# Substitutions at the interface of a nanobody and the DjlA N-terminal domain

Target, a co-chaperone DjlA N-terminal domain-containing protein from a Cytophagales bacterium (possibly one domain of it): MFKHFEMMTAWTIADFLTYIYQLVANADMQADEGEITIIKSQVEKVLITHFGIAQYSYSDCMQKIQASEGVSLLNCTDVIRRLMPTFEFRPEVKNDIFNDLQSIAISDNDFSTAEHEIINFIKQVFLTVEMPLNS

Starting nanobody, 121 residues, numbered sequentially along the chain: QVQLVESGGGLVQAGGSLRLSCAASGFTFSTYAMRWYRQAPGKEREWVAAINDTGVSKYYADSVKGRFTISRDNAKNTVYLQMNSLKPEDTAVYYCNVALENGYYYGKDYWGQGTQVTVSA

In silico complex, binder last:
Amino acid sequence: MFKHFEMMTAWTIADFLTYIYQLVANADMQADEGEITIIKSQVEKVLITHFGIAQYSYSDCMQKIQASEGVSLLNCTDVIRRLMPTFEFRPEVKNDIFNDLQSIAISDNDFSTAEHEIINFIKQVFLTVEMPLNS
Amino acid sequence: QVQLVESGGGLVQAGGSLRLSCAASGFTFSTYAMRWYRQAPGKEREWVAAINDTGVSKYYADSVKGRFTISRDNAKNTVYLQMNSLKPEDTAVYYCNVALENGYYYGKDYWGQGTQVTVSA
């Protein structure tokens, strides 16, 4: 209980981006080496261009993810709803992330229903964050 | 403390080339990503290119891919932007940028004074 909450609150933007990109890649089956290579380069690009983060280790991020929730469809909606708002994604960043996720989903010429559903869920969360509650 | 000083701008005819430089000081240059932005009159500042700390990974806006090349020299604390096949729409003030203390949130941005690039028809 406390381990799960503590590990998630320690996630950086790099950990979260790695998580959602890997989640889409694993939607029907475990991501292959080609998809992991795409994840590495796409996440690094977002980190450098939008967040100014110079250093990215896919393996370090995945180790932290696996020590907490792992990449699992069972809890992904809770993880995404809790963490997505904490990073204050700008519209141009959301667009780049969405385009990256779609390219991952079609990278091996298979676009599954599970990948489509995960991407649509992420898009819905983006829309919710952009419509803040009245204060 | 943190200082970024751009140079190399000027007036050039369409199809020409320019090389911009940005001299950095006041931070450990070799451990941070560097970025170039530009701002045309009446427009918002837009990202142009980015390079990671070692210079191995480079990224470009679609509007400049294949024409611009970002590079860095960590021994000289300098980042460069080689601009080829220049077009009138490349006319802008070009800014060097670094974001410090990143990870969980957007880092604090530091900007140079900018260098004017003007591309005439």
């Amino acid at each position: 209980m406390f381990k799960h909450f503590e590990m998630m609150t320690a996630w950086t933007i790099a950990d979260f981006l790695t998580y959602i990109y890997q989640l889409v890649a694993n939607a029907d089956m475990q991501a292959d080496e080609g998809e992991i290579t795409i994840i590495k380069s796409q996440v690094e690009k977002v980190l450098i261009t939008h967040f100014g983060i110079a250093q990215y280790s896919y393996s370090d991020c995945m180790q932290k993810i696996q020590a907490s929730e792992g990449v699992s469809l069972l809890n992904c909606t809770d993880v995404i709803r809790r963490l997505m708002p904490t990073f204050e994604f700008r519209p141009e960043v959301k667009n780049d992330i969405f385009n990256d996720l779609q390219s991952i989903a079609i990278s091996d010429n298979d676009f599954s229903t599970a990948e489509h559903e995960i991407i649509n869920f992420i898009k819905q969360v983006f829309l919710t964050v952009e419509m803040p509650l009245n204060s | 403390q943190v200082q970024l000083v751009e140079s190399g701008g000027g007036l050039v005819q369409a199809g020409g080339s320019l090389r911009l430089s940005c001299a950095a000081s006041g931070f450990t240059f070799s451990t941070y990503a560097m970025r170039w932005y530009r701002q045309a009159p009446g427009k918002e500042r837009e990202w142009v290119a980015a390079i990671n700390d070692t210079g191995v990974s480079k990224y470009y806006a679609d509007s400049v891919k294949g024409r611009f090349t970002i590079s860095r020299d960590n021994a000289k604390n300098t980042v460069y932007l080689q601009m080829n096949s220049l077009k009138p729409e490349d006319t802008a003030v070009y800014y060097c940028n670094v974001a410090l203390e990143n990870g969980y949130y957007y880092g604090k941005d530091y900007w140079g004074q900018g260098t004017q690039v003007t591309v005439s028809a």

The structures and binding outcomes described here are all computed predictions, not laboratory results.

The site on the target combines helical residues, among them Ser41, Glu44, Lys45, Ile48, Thr49 and Phe51, with loop residues such as Ala54, Gln55, Phe87, Glu88 and Arg90. It therefore offers greasy patches, charges of both signs and exposed backbone. In the starting binder, CDR2 tyrosine 59 packs on the target's Lys45, Ile48 and Thr49 and hydrogen-bonds to Glu44 and the backbone of Ser41. CDR3 tyrosine 106 packs on His50, Phe51 and Arg90. CDR2 aspartate 53 meets Ala54 and Gln55, and CDR1 arginine 35 reaches Thr49. Each design below is compared with the reference, the best binder so far, which at first is the starting one.

Design 1. Two substitutions are made together: arginine 35 to alanine in CDR1 and glycine 103 to arginine in CDR3. Their predicted outcome for engagement of the target is a large loss, and the reference stands. Arginine 35 had packed on the target's Thr49 and hydrogen-bonded to its backbone, while glycine 103 had paired backbone to backbone with Ile13. The model finds no trustworthy pose for the variant, so new contacts cannot be read. Alanine is too short and nonpolar to replace arginine's hydrogen bond, which may contribute, but the two effects cannot be separated.

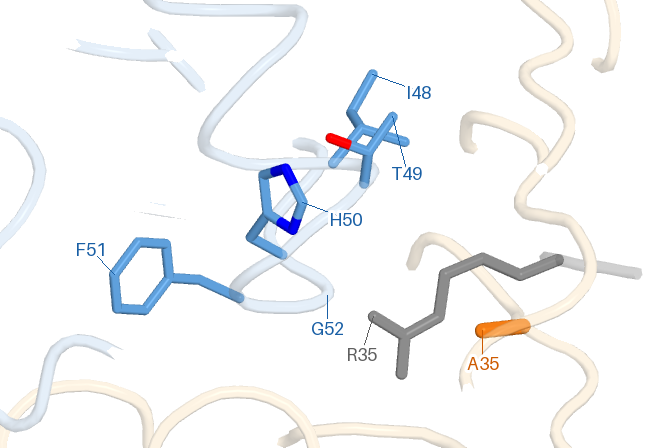
Arginine 35 to alanine, with the old side chain in gray, the new one in orange and target residues, including Thr49 and Phe51, in blue. Dashes in these pictures mark polar contacts in a single prediction; some don't hold up in repeat predictions, and the text doesn't count them.

Design 2. The substitution is tyrosine 59 to methionine, in CDR2. After it, the binder is predicted to bind far more loosely, and the reference is kept. Tyrosine 59 had packed on Lys45, Ile48 and Thr49 of the target and hydrogen-bonded to Glu44 and the Ser41 backbone. The variant's placement is too uncertain to show what replaces these contacts. Methionine is greasy but has neither ring nor hydroxyl, a plausible reason for the loss.

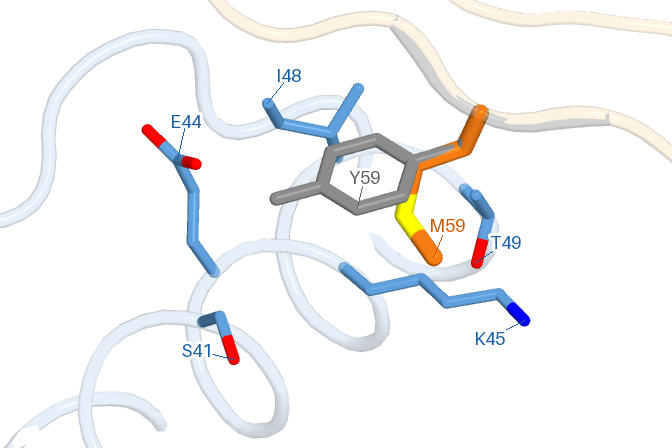
Tyrosine 59 to methionine, laid onto the earlier design's pose, near the target's Ser41, Glu44 and Lys45.

Design 3. Threonine 31 in CDR1 becomes asparagine, and lysine 108 in CDR3 becomes arginine. The predicted effect of the pair on binding is unfavorable, and the reference is unchanged. Threonine 31 had only grazed the target's Ala54 and Gln55, and lysine 108 had no lasting contact. With so little to lose at either position, and no dependable pose for the variant, the contacts do not explain the result.

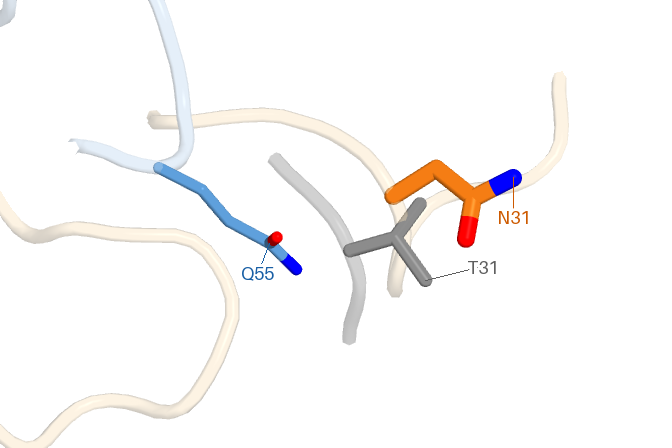
Threonine 31 to asparagine, near the target's Gln55.

Design 4. Two neighboring CDR3 substitutions are combined: tyrosine 105 to serine and tyrosine 106 to proline. This variant is predicted to bind the target better, and it becomes the reference. Serine 105 now packs on the target's Glu88, which tyrosine 105 did not steadily touch. Proline 106 packs on Phe51, Glu88 and Arg90, giving up tyrosine's contact with His50 and its hydrogen bonds to the backbone of Glu88 and Arg90. Elsewhere, binder aspartate 109 gains a salt bridge with Arg90, an attraction of opposite charges that may help offset those losses. The two substitutions share the credit.

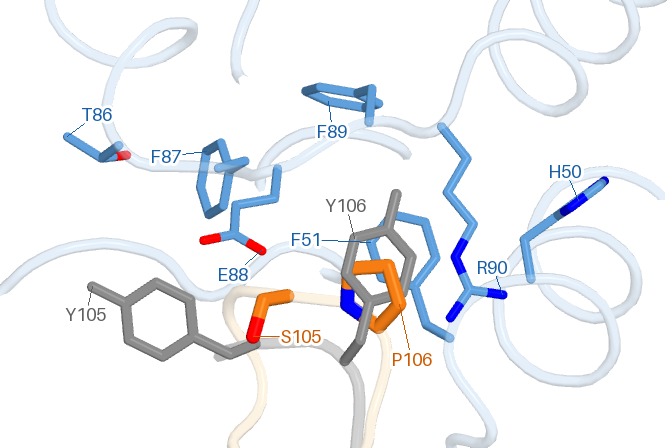
Tyrosine 105 to serine and tyrosine 106 to proline, near the target's Phe51, Glu88 and Arg90.

Design 5. Aspartate 53 in CDR2 becomes lysine, and aspartate 109 in CDR3 becomes glutamate. The outcome of this pair for engagement of the target is predicted to be a large loss, so the reference remains. Yet lysine 53 still packs on the target's Ala54 and Gln55 and hydrogen-bonds to Gln55, and glutamate 109 keeps the salt bridge with Arg90. The listed contacts do not account for the fall.

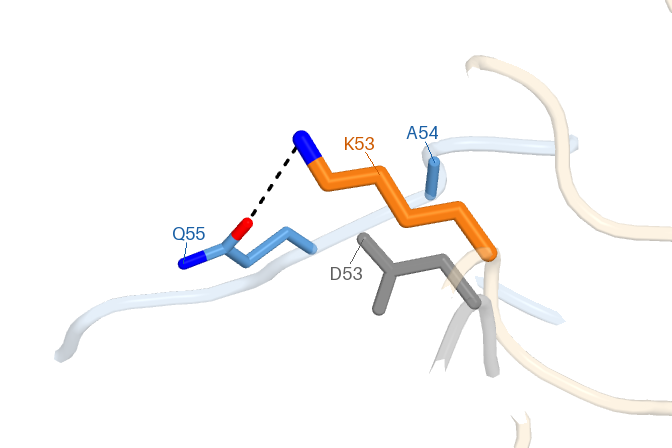
Aspartate 53 to lysine, beside the target's Ala54 and Gln55.

Design 6. Tyrosine 59 in CDR2 is substituted again, this time by asparagine. After the change the binder is expected to bind far more loosely, and the reference holds. In the reference, tyrosine 59 packs on Glu44, Lys45 and Ile48 of the target and hydrogen-bonds to Glu44 and the Ser41 backbone. No reliable pose emerges for asparagine. It can form hydrogen bonds but is small and lacks a ring, which suggests that polarity alone does not suffice here.

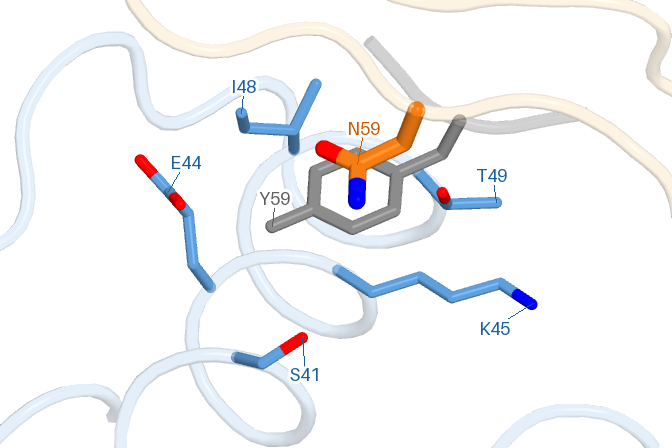
Tyrosine 59 to asparagine, near the target's Glu44, Lys45 and Ile48.

Design 7. Glutamate 101 becomes lysine and glycine 107 becomes serine, both in CDR3. The effect on binding is predicted to be strongly unfavorable, and the reference stays. Glutamate 101 had packed on the target's Gly52 and Ile53, and glycine 107 had lightly touched Phe51 and Arg90. The variant's pose cannot be trusted. Reversing the charge at position 101 may matter, but the design does not separate it from the change at 107.

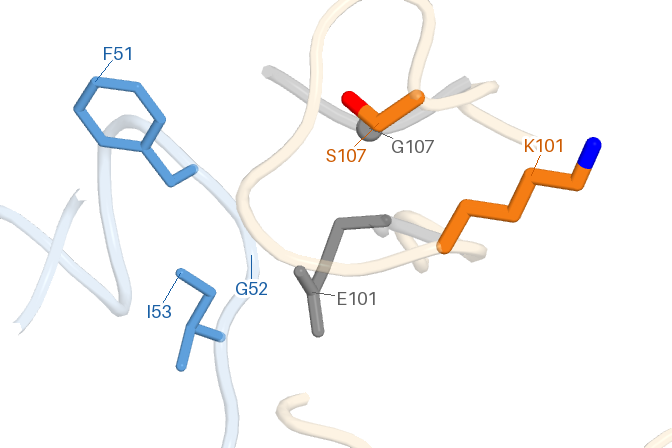
Glutamate 101 to lysine and glycine 107 to serine, laid onto the earlier design's pose, near the target's Phe51, Gly52 and Ile53.

Design 8. Threonine 31 in CDR1 becomes asparagine, and aspartate 109 in CDR3 becomes glutamate. This variant is modelled as binding the target about the same, so the reference is not replaced. Residue 31 grazes the target's Ala54 before and after, and residue 109 keeps its salt bridge with Arg90. Both acids carry a negative charge, which probably explains why the exchange is tolerated. It also hints that lysine 53, rather than glutamate 109, did the harm in design 5.

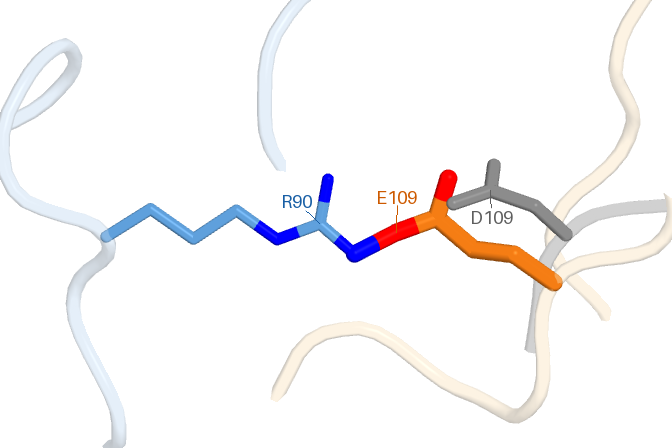
Aspartate 109 to glutamate, facing the target's Arg90.

Design 9. Tyrosine 59 in CDR2 becomes phenylalanine. The outcome for engagement of the target is a predicted improvement, and the variant is the new reference. The hydrogen bonds to Glu44 and the Ser41 backbone disappear with the hydroxyl, while packing on the target's Glu44, Lys45 and Ile48 persists. Keeping the aromatic ring seems to matter more here than keeping those hydrogen bonds.

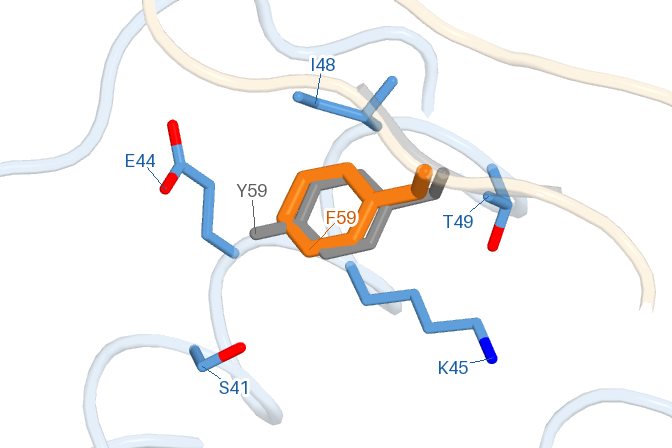
Tyrosine 59 to phenylalanine, near the target's Ser41, Glu44, Lys45 and Ile48.

Design 10. Tyrosine 104 in CDR3 becomes asparagine. After this substitution the binder is predicted to bind more loosely, and the reference is retained. Asparagine 104 still packs on the target's Phe87, keeps the backbone pairing with Glu88 and adds a hydrogen bond to the backbone of Ile13. Nearby, asparagine 102 gains packing on Ile53, but glutamate 101 loses its packing on Gly52 and Ile53, and alanine 50 its packing on Ile48. A small polar side chain probably covers Phe87 less well than an aromatic ring.

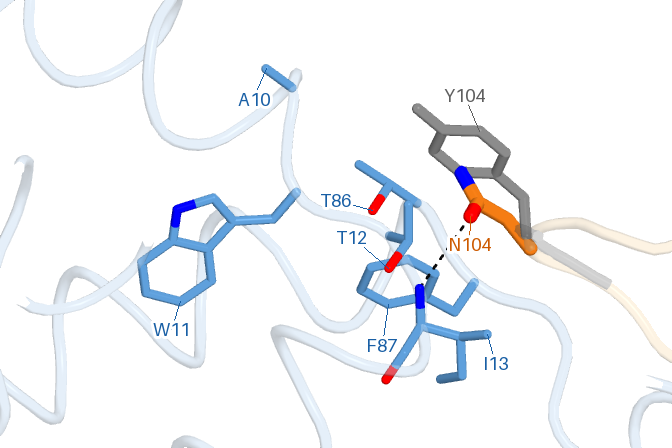
Tyrosine 104 to asparagine, near the target's Ile13, Thr86 and Phe87.

Design 11. Phenylalanine 59 in CDR2 returns to tyrosine, and leucine 100 in CDR3 becomes glutamate. The predicted effect on binding is strongly favorable, and this design becomes the reference. Tyrosine 59 regains its hydrogen bonds to the target's Glu44 and Ser41 backbone and keeps its packing. Glutamate 100 only brushes Phe51, but its neighbor glutamate 101 gains a hydrogen bond to the backbone of Ala54. These added polar contacts may explain the gain, though the pair does not show which substitution matters more.

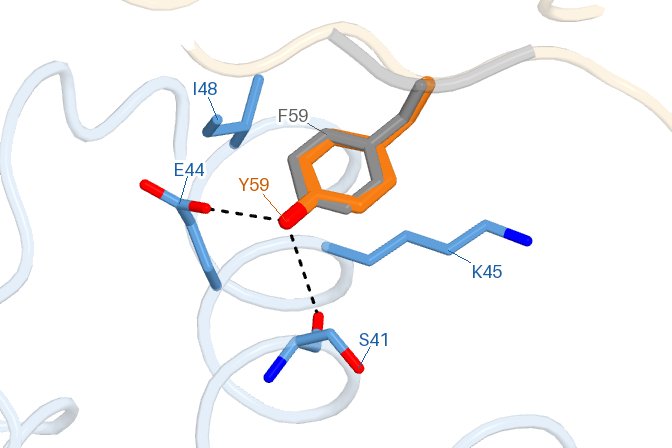
Phenylalanine 59 to tyrosine, near the target's Ser41, Glu44, Lys45 and Ile48.

Design 12. Asparagine 52 in CDR2 becomes serine, and glutamate 101 in CDR3 becomes aspartate. This variant is predicted to bind the target worse, and the reference stays in place. Residue 52 makes only passing contacts in either form. Aspartate 101 still packs on the target's Ile53 but loses Gly52 and the hydrogen bond to the Ala54 backbone, and alanine 50 loses Ile48. Aspartate has the same charge as glutamate but is shorter, perhaps too short here, although serine 52 may also contribute.

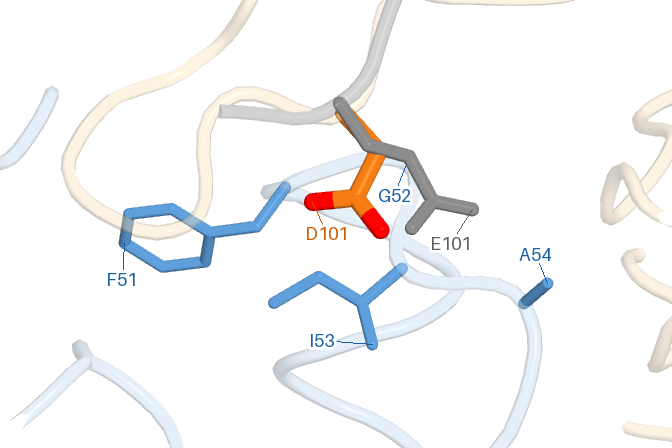
Glutamate 101 to aspartate, near the target's Gly52, Ile53 and Ala54.

Design 13. In CDR3, glutamate 101 becomes leucine and proline 106 becomes asparagine. The outcome for engagement of the target is predicted to be a large loss, and the reference remains. The binder settles differently, and neither new side chain holds a steady contact. Gone are glutamate 101's contacts with the target's Gly52, Ile53 and Ala54, and proline 106's with Phe51, Glu88 and Arg90. Tyrosine 59 also loses its hydrogen bond to the Ser41 backbone. Leucine cannot replace glutamate's hydrogen bond, a likely part of the cost, but the two substitutions are not separated.

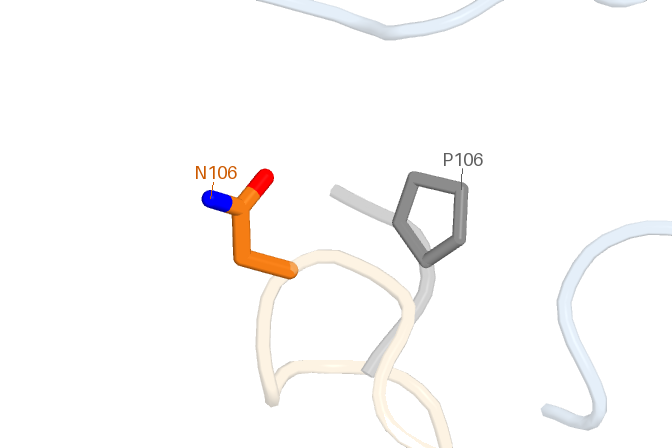
Proline 106 to asparagine, with the old binder laid onto the new pose and no target residue close enough to be drawn.

Design 14. Isoleucine 51 in CDR2 becomes serine. After the substitution the binder is predicted to bind as before, and the reference is kept. Either side chain only skims the target's Ile48, although neighboring alanine 50 loses its packing there. So slight a contact probably leaves this position little influence.

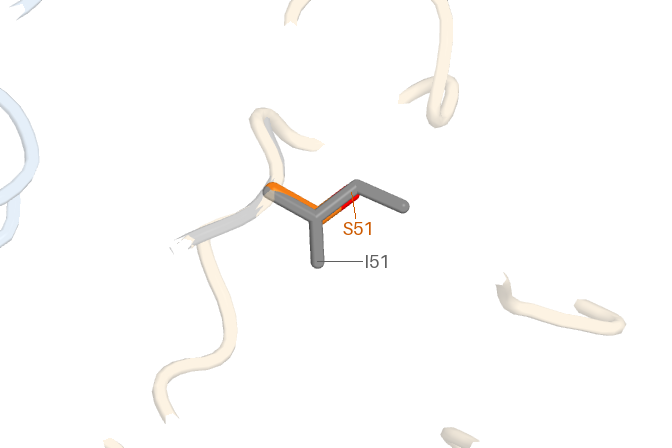
Isoleucine 51 to serine, with no target residue close enough to be drawn.

Design 15. Tyrosine 59 in CDR2 becomes lysine. The predicted effect on binding is strongly unfavorable, and the reference holds. Tyrosine's packing on the target's Glu44, Lys45 and Ile48 and its two hydrogen bonds have no readable replacement, because the pose is unreliable. Lysine has no ring and brings a positive charge close to the target's Lys45, a likely source of repulsion.

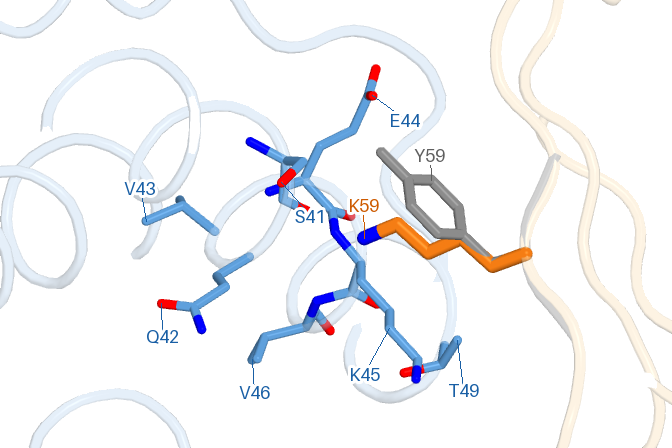
Tyrosine 59 to lysine, laid onto the earlier design's pose, near the target's Ser41, Glu44 and Lys45.

Design 16. Aspartate 53 in CDR2 becomes asparagine. This variant is expected to bind the target about the same, so the reference does not change. Asparagine still packs on the target's Ala54 and Gln55 but loses the hydrogen bond to Gln55. That bond, and the negative charge, seem to add little here.

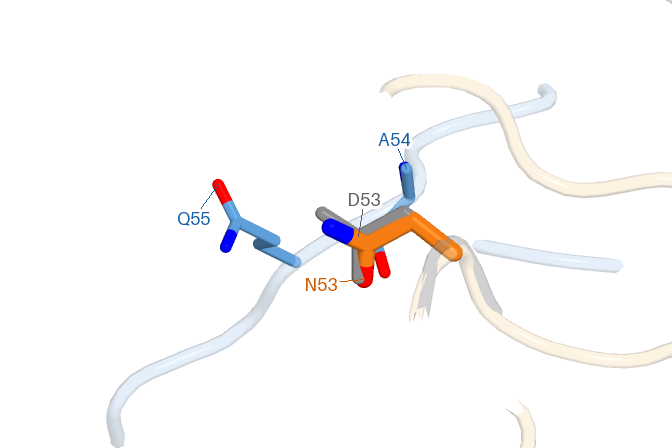
Aspartate 53 to asparagine, beside the target's Ala54 and Gln55.

Design 17. Glutamate 100 in CDR3 becomes phenylalanine. The outcome for engagement of the target is a predicted loss, and the reference stands. Glutamate 100 had only brushed the target's Phe51, and phenylalanine finds no steady contact. Meanwhile glutamate 101 loses its hydrogen bond to the Ala54 backbone, which may be the real cost.

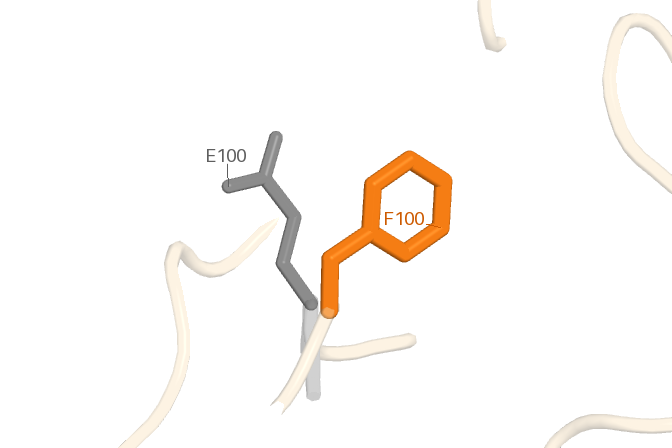
Glutamate 100 to phenylalanine, with no target residue close enough to be drawn.

The best design overall is therefore design 11, predicted to bind far better than the starting nanobody. It differs from it by glutamate 100, serine 105 and proline 106: QVQLVESGGGLVQAGGSLRLSCAASGFTFSTYAMRWYRQAPGKEREWVAAINDTGVSKYYADSVKGRFTISRDNAKNTVYLQMNSLKPEDTAVYYCNVAEENGYSPGKDYWGQGTQVTVSA

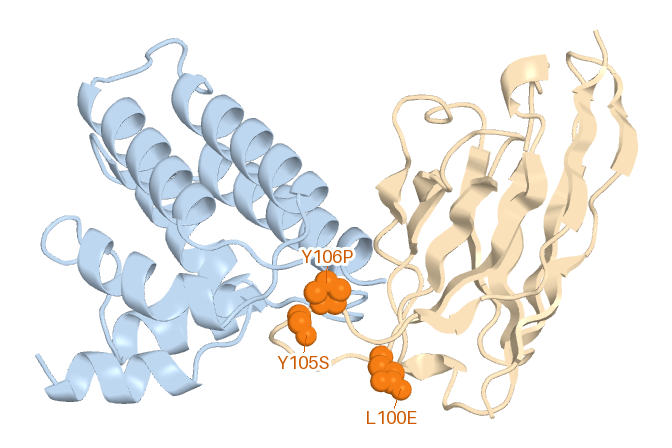
The whole final complex, with the target in pale blue, the binder in pale orange and the side chains that differ from the start as orange spheres.

For this target, the predictions favor an aromatic side chain at binder position 59, against Glu44, Lys45 and Ile48. Methionine, asparagine and lysine are all predicted to fare far worse there. Phenylalanine improves on tyrosine in one background, yet tyrosine returns in the best design alongside glutamate 100, so the choice between the two remains open. In CDR3, the predictions favor tyrosine over asparagine at 104, facing Phe87, and glutamate at 101, facing Gly52 to Ala54. Lysine, aspartate and leucine at 101 all accompany predicted losses, though always with a second substitution. Glutamate at 100 is preferred to phenylalanine, while its advantage over leucine was seen only in a pair. Serine 105 and proline 106 work as a pair near Phe51, Glu88 and Arg90, and an acid at 109 suits Arg90. Position 53 accepts aspartate or asparagine, but lysine is best avoided. Arginine 35 and glycine 103 are safer left alone, although they were changed only together. Position 51, at the margin of the contact, appears to have little influence.